# Side chains at the interface of a minibinder and an acetyltransferase

The target was [ribosomal protein bS18]-alanine N-acetyltransferase from Vagococcus vulneris.

Target sequence: MTMYQLIEPTSVTNELTVTLYKLSQAAFDFGSPWTEQQFADALANSNNRTLIICDDQSQNTLAYCTIQVVLDEAELLAIAVSPEQQGKNTGKRIWYEMKKLLRTEGCHKCFLEVRESNQIARSFYETLGFERIGTRKKYYHFPTESAILMAISL

Starting minibinder: ETVEELMARLSKDEKDYLEEALRKLEPWEFSFAATRKLSELGFSEEEIKQLLVRYRRIFREEAAKE

A model of the two together, with the target as the first chain:
């Protein structure tokens, strides 16, 4: 049985930023949706919380989840799982841990946006319990595409 | 002070800026841009949080009509 460590970073370092960027590069077919600078900016935002799962033996980063909390609402900004962990429920595991954190913060709902064409991500969010609540036409760019908005009660 | 009173402190041009940002930016980018703009306009950190949630709700209400 693989042992994991759950980590919430206390500071933004170049090492952390590069680690999350490289994980995202490996996790998505077309590479990371965020640049290194965008990770640094997101990690530095005081309203954002990030959880990381690491392999206990190797210390390799296996997954991360970044959430923004404003008052009693949350927004899932990014979640990624290393390719080696695909199919092992690591995504459900890090979301479960994030849900516990959000409940402690007093959050009632979590929201997200996802490209309409991203069936893999949409299906994953549905398995976590997110439900579609709307569509925003021409929300994404390069290419232009609608967003599906989803929500879950916490 | 209510979020409606906070909204009333924004000019039309300032509301247009926030609405355009809301349409075009990802949530965290909107949060960053809106926070910077509202801080420049003199809103406190707590006032900014209330406005961010309000604009996020407006965004979702519009999306639900789709």
């Amino acid at each position: 049985m693989t042992m994991y460590q759950l980590i919430e970073p206390t500071s933004v370092t170049n090492e952390l930023t590069v680690t999350l960027y490289k994980l995202s590069q490996a996790a998505f077919d077309f590479g990371s949706p965020w640049t290194e600078q965008q990770f640094a900016d997101a990690l530095a935002n005081s309203n954002n919380r990030t959880l990381i799962i690491c392999d206990d033996q190797s210390q390799n980063t296996l997954a991360y989840c970044t959430i923004q909390v404003v008052l009693d609402e949350a927004e899932l900004l990014a979640i990624a799982v290393s390719p080696e962990q695909q199919g092992k429920n690591t995504g459900k595991r890090i979301w479960y841990e994030m849900k516990k954190l959000l409940r402690t913060e007093g959050c009632h709902k979590c929201f997200l946006e996802v490209r309409e064409s991203n069936q893999i991500a949409r299906s994953f969010y549905e398995t976590l319990g997110f439900e579609r609540i709307g569509t925003r036409k021409k929300y994404y760019h390069f290419p232009t595409e609608s967003a599906i908005l989803m929500a879950i009660s916490l | 002070e209510t979020v409606e009173e906070l909204m009333a402190r924004l000019s039309k041009d300032e509301k247009d800026y926030l609405e355009e940002a809301l349409r075009k930016l990802e949530p965290w980018e909107f949060s960053f841009a809106a926070t910077r703009k509202l801080s420049e306009l003199g809103f406190s950190e707590e006032e900014i949080k209330q406005l961010l949630v309000r604009y996020r709700r407006i965004f979702r209400e519009e999306a639900a009509k789709e």

All structures and binding effects described here were computed, and none was measured.

## Helix 3 and the C-terminal end

The first variant combined S31L, in binder helix 3, with E66Q, in the tail. S31 had hydrogen-bonded to the target's Q68, while E66 only grazed T135 and K137. Predicted affinity increased, and this variant became the template, the design on which further mutations were made. L31 rested against the target's N47 and Q68, and Q66 lay against R136 and hydrogen-bonded to the K137 backbone. Either closer fit could have helped.

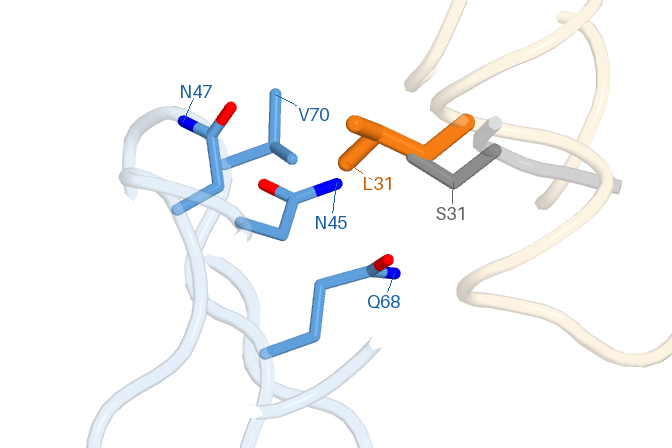
S31L beside the target's N47 and Q68, with the old side chain gray, the new one orange and target residues blue. Each close-up shows one of several predicted models, with close polar atoms joined by dashes; only those that persist from model to model count as bonds in the text.

F59M and A63S both altered helix 4. F59 had contacted the target's R136, Y139 and L149, while A63 nestled against G134, R136 and L149 and shared a backbone hydrogen bond with T135. The pair scored far below the template, with no reliable binding pose. A hydroxyl may have suited the close quarters at 63 poorly, but the two effects could not be separated.

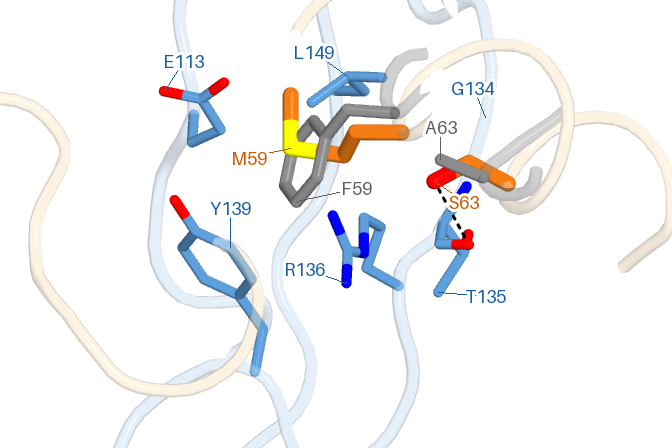
A63S and F59M near the target's T135, R136, Y139 and L149.

R60K changed a helix 4 arginine that formed salt bridges with the target's E73 and E75 and leaned on F111 and L149. The calculation strongly disfavored it and found no convincing pose. Lysine kept the charge, so arginine's broad guanidinium group, able to engage two carboxylates, probably mattered.

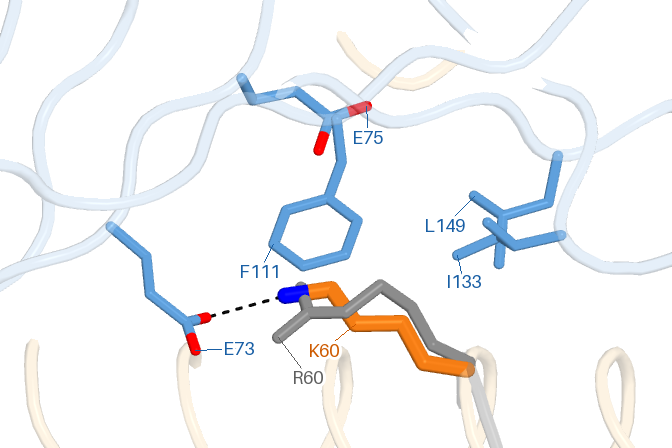
R60K with the target's E73, E75, F111 and L149.

## The start of helix 3 and the end of helix 4

W28F was paired with F59R. In helix 3, W28 had touched the target's W34, Q38, D41, A42 and L77, while F59 lay against R136, Y139 and L149. This variant was predicted to bind much more weakly. F28 retained D41, A42 and L77. R59 bridged to the target's E75 and E113 but sat near the positive R136, and binder R60 lost its bridge to E75. Repulsion and competition for E75 were plausible causes, though neither mutation was isolated.

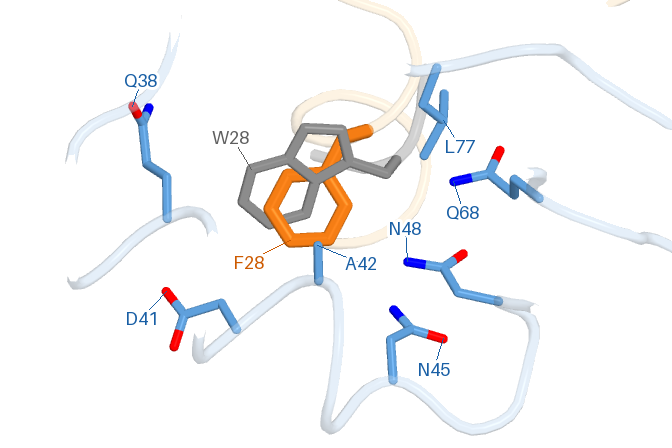
W28F among the target's Q38, D41, A42 and L77.

E26W replaced a loop residue hydrogen-bonded to the target's W34, and A63D replaced the alanine beside the G134–R136 stretch. The result was far inferior by the score, and its placement was uncertain. Losing the hydrogen bond or pressing a carboxylate against the target backbone could each have been costly.

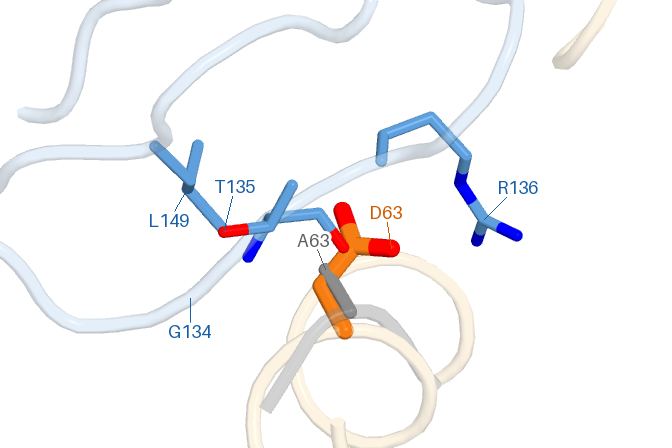
A63D near the target's G134, T135, R136 and L149.

P27R and W28M changed neighbors in helix 3, where the proline had rested on the target's E75 and L77 and the tryptophan spanned W34, Q38, D41, A42 and L77. Predicted affinity decreased. R27 gained salt bridges to E75 and E113, but M28 reached only W34 and L77, and binder L25 and E26 lost their hydrogen bonds to Y139 and W34. The new ion pairs apparently did not repay these losses.

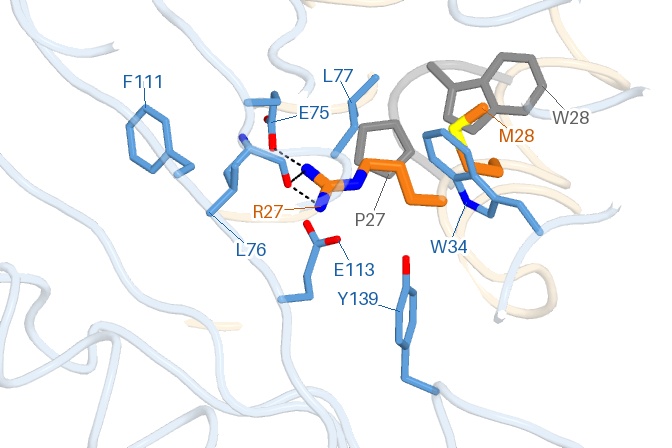
P27R and W28M with the target's W34, E75, L77 and E113.

A63V enlarged the alanine whose backbone bonded to the target's T135. It scored below the template. Valine still touched G134, T135, R136 and L149, but the backbone bond disappeared, suggesting that the branched side chain held the two main chains apart.

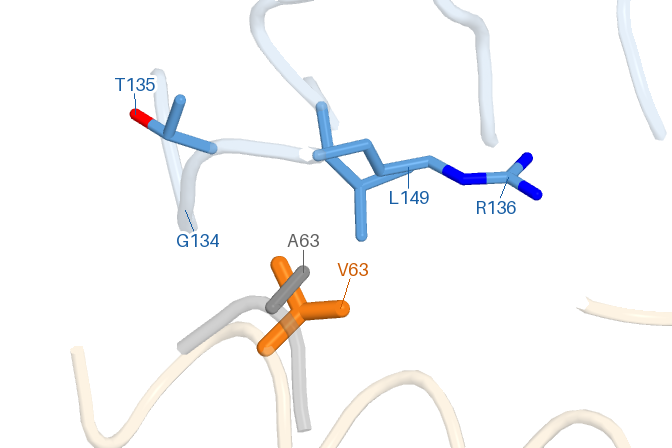
A63V against the target's G134, T135, R136 and L149.

## Helix 4 and the acidic strands

R56K exchanged the helix 4 arginine that paired with the target's E75. Predicted affinity fell sharply, and no dependable pose emerged. As at position 60, positive charge alone seemed insufficient.

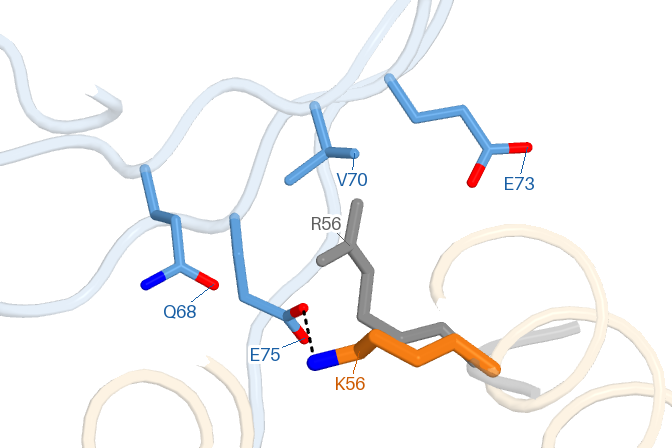
R56K near the target's Q68, E73 and E75.

R56S and F59D together replaced that partner of E75 and the ring lying against the target's R136, Y139 and L149. The variant was heavily disfavored by the calculation and could not be placed reliably. Trading a cation for an anion near the acidic strands may have contributed.

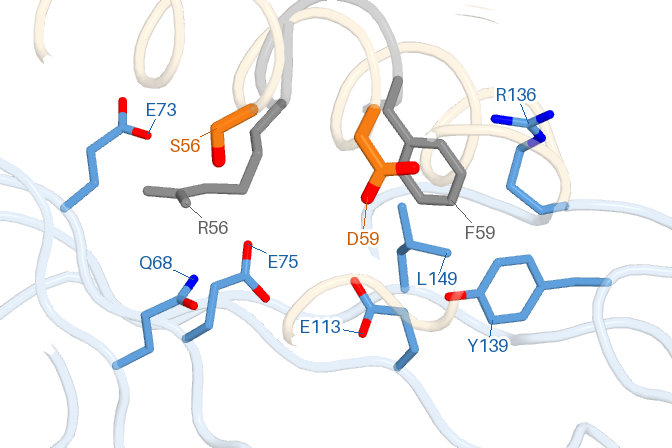
F59D and R56S, laid onto the template's pose, with the target's E75, E113, R136 and Y139.

R57Q neutralized a helix 4 residue bridged to the target's E73, while F59Y added a hydroxyl to the ring beside R136, Y139 and L149. The pair was predicted to bind more weakly. Q57 kept a hydrogen bond to E73, Y59 lost touch with Y139, and binder R56 lost its bridge to E75. Weaker electrostatic attraction was one possible explanation.

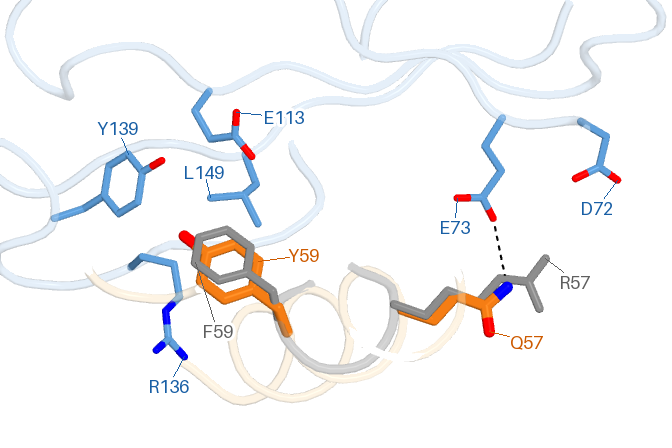
F59Y and R57Q with the target's E73, R136, Y139 and L149.

R56I and F59S again replaced the arginine at the target's E75 and the phenylalanine at R136, Y139 and L149. This combination was inferior by the score. I56 made no lasting contact, whereas S59 hydrogen-bonded to R136, which may have partly offset the losses.

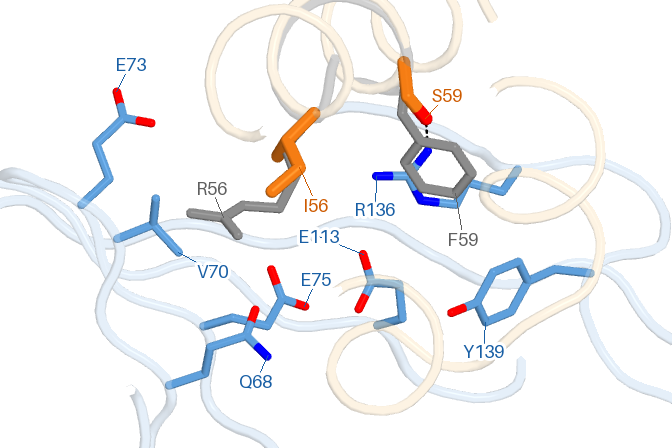
F59S and R56I with the target's E75, R136 and Y139.

R56T, made alone, put a short, branched side chain in place of the arginine paired with the target's E75. It scored far below the template and had no trustworthy pose. Threonine presumably lacked both the reach and the hydrogen-bonding capacity of arginine.

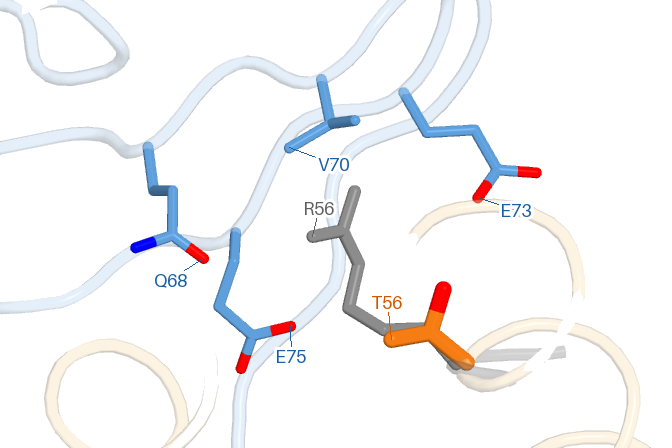
R56T near the target's Q68, V70, E73 and E75.

## Around the target's R136 and E75

L22V altered a helix 2 residue with no lasting target contact, and F59M replaced the ring against the target's R136, Y139 and L149. The variant was predicted to bind much more tightly and became the template. The backbones of binder V22 and R23 now hydrogen-bonded to R136, and M59 touched only that residue, while binder R56 exchanged its E75 bridge for a hydrogen bond to Q68. Smaller side chains may have let R136 settle against helix 2. However, similar backbone bonds had appeared with A63V, so they did not fully explain the gain, and neither mutation could be credited alone.

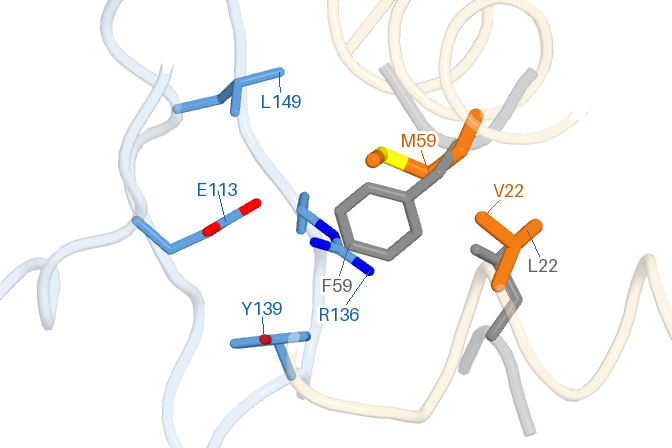
F59M and L22V with the target's E113, R136, Y139 and L149.

P27K replaced the proline resting on the target's E75 and L77. The calculation disfavored it, although lysine kept both contacts and added salt bridges to E75 and E113. The contacts did not account for this, but proline's rigidity at the start of helix 3 may have been worth more than added charge, consistent with the P27R variant.

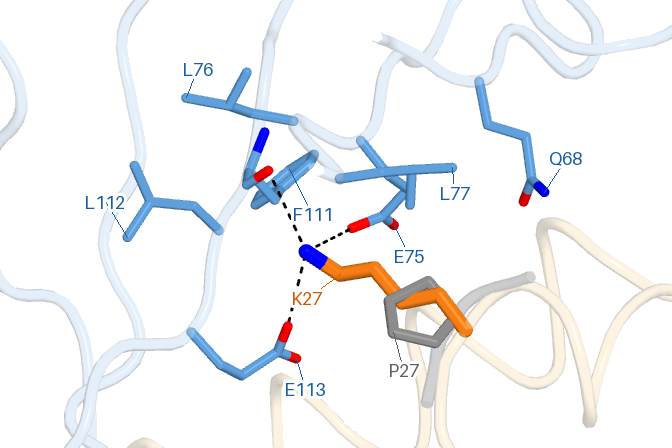
P27K with the target's E75, L77, F111 and E113.

R60H and A63F changed the arginine bridging the target's E73 and E75 and the alanine bonded to T135. Predicted affinity dropped steeply, leaving no credible pose. Histidine was probably too short and too weakly charged, and phenylalanine too bulky, though their shares were unknown.

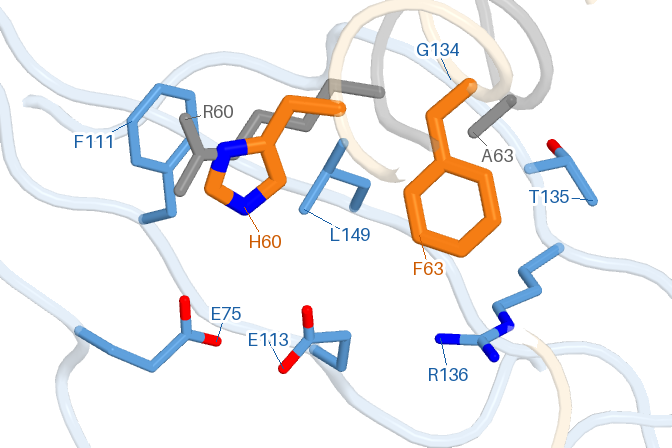
A63F and R60H with the target's E75, F111, T135 and L149.

R57D reversed the charge of a residue that now bridged the target's D72 and E73. It was far inferior by the score. Both bridges vanished and D57 sat near E73, so attraction had likely turned into repulsion.

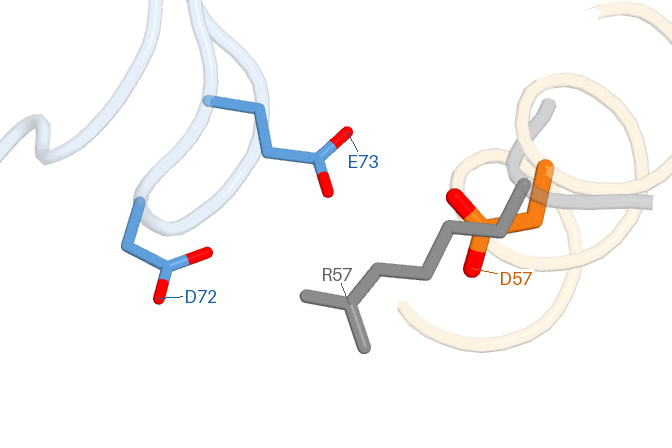
R57D beside the target's D72 and E73.

R23N came with R56E. In helix 2, R23 had bonded to the target's R136 through its backbone, while R56 hydrogen-bonded to Q68 and lay against E75. The variant was predicted to bind far more weakly, with no settled pose. A glutamate facing the acidic strands was the likelier cause, although it was not tested alone.

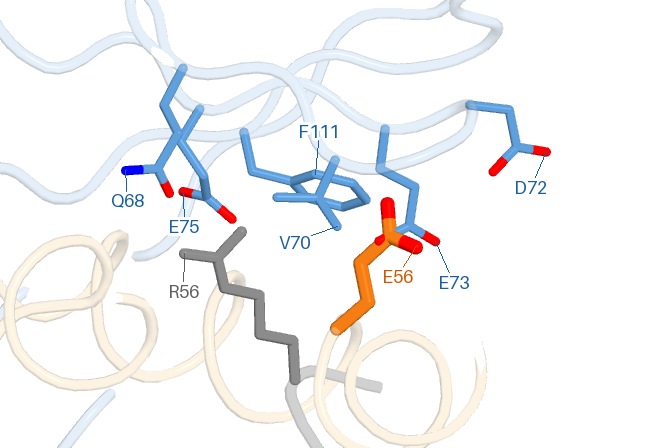
R56E, laid onto the template's pose, with the target's Q68, E73 and E75.

## Helix 3 and the surface near the target's N45

W28F was now made by itself, replacing a tryptophan that touched the target's W34, Q38, D41 and L77. It was favored by the calculation and carried forward. F28 lay against D41, A42 and N45, where the smaller ring perhaps fitted more comfortably. This pointed to F59R as the trouble in the earlier pairing, although the template had since changed.

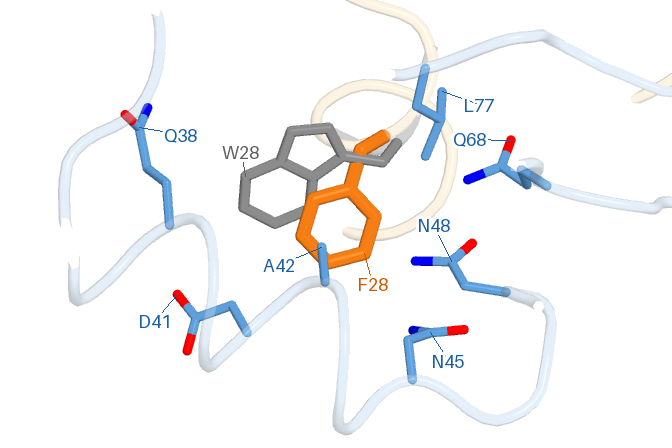
W28F with the target's Q38, D41, A42 and N45.

F32M changed a helix 3 residue that had no persistent target contact. It scored above the template and was kept. M32 only brushed the target's N45, but binder F28 gained contact with N48, and R56 traded its Q68 hydrogen bond for salt bridges to E75 and E113. The benefit was probably indirect, through repacking of the binder.

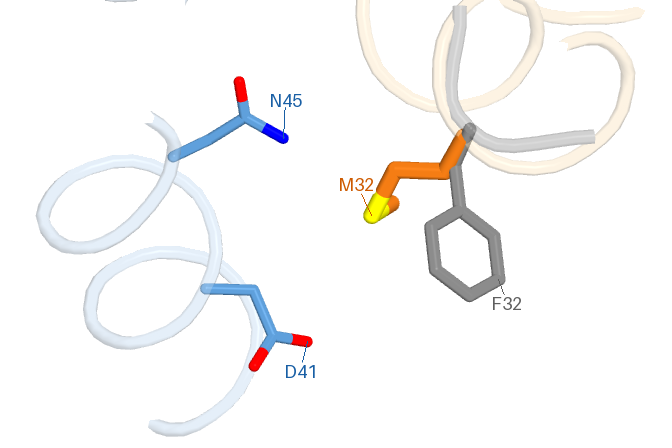
F32M near the target's D41 and N45.

## What the target asks of a binder

The best design carried L22V, W28F, S31L, F32M, F59M and E66Q, and was predicted to bind much more tightly than the starting minibinder, in a confidently modelled pose.

Final sequence: ETVEELMARLSKDEKDYLEEAVRKLEPFEFLMAATRKLSELGFSEEEIKQLLVRYRRIMREEAAKQ

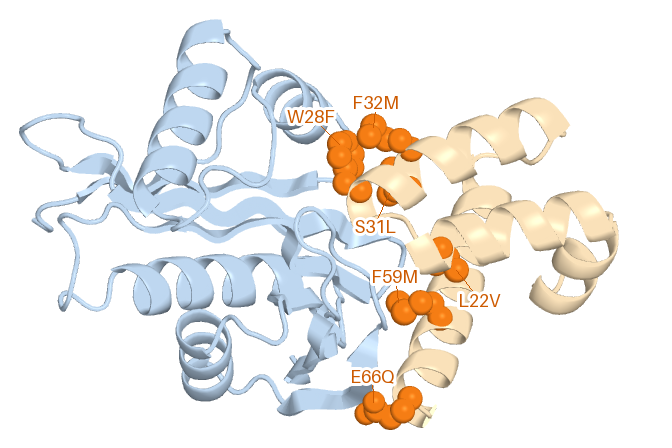
The final complex, with the target pale blue, the binder pale orange and side chains that differ from the start as orange spheres.

The predictions favored arginines at binder positions 56, 57 and 60, facing the target's acidic D72, E73, E75 and E113. Lysine was no substitute at 56 or 60, and acids or short side chains were best avoided across this group. Alanine was preferred at 63, where the backbone met the target's T135, and proline at 27, where cations added salt bridges without improving the score.

Around this charged core, the calculation favored moderately sized nonpolar side chains: phenylalanine at 28 against the target's D41, A42 and N45, and methionine nearby at 32. Valine at 22 with methionine at 59 suited the area around the target's R136, and leucine at 31 with glutamine at 66 also helped, though each was supported only as a pair. Variants with a charge at 59 were strongly disfavored. Binder K49, L52 and V53 covered the target's V70 and L71 region, but were never varied.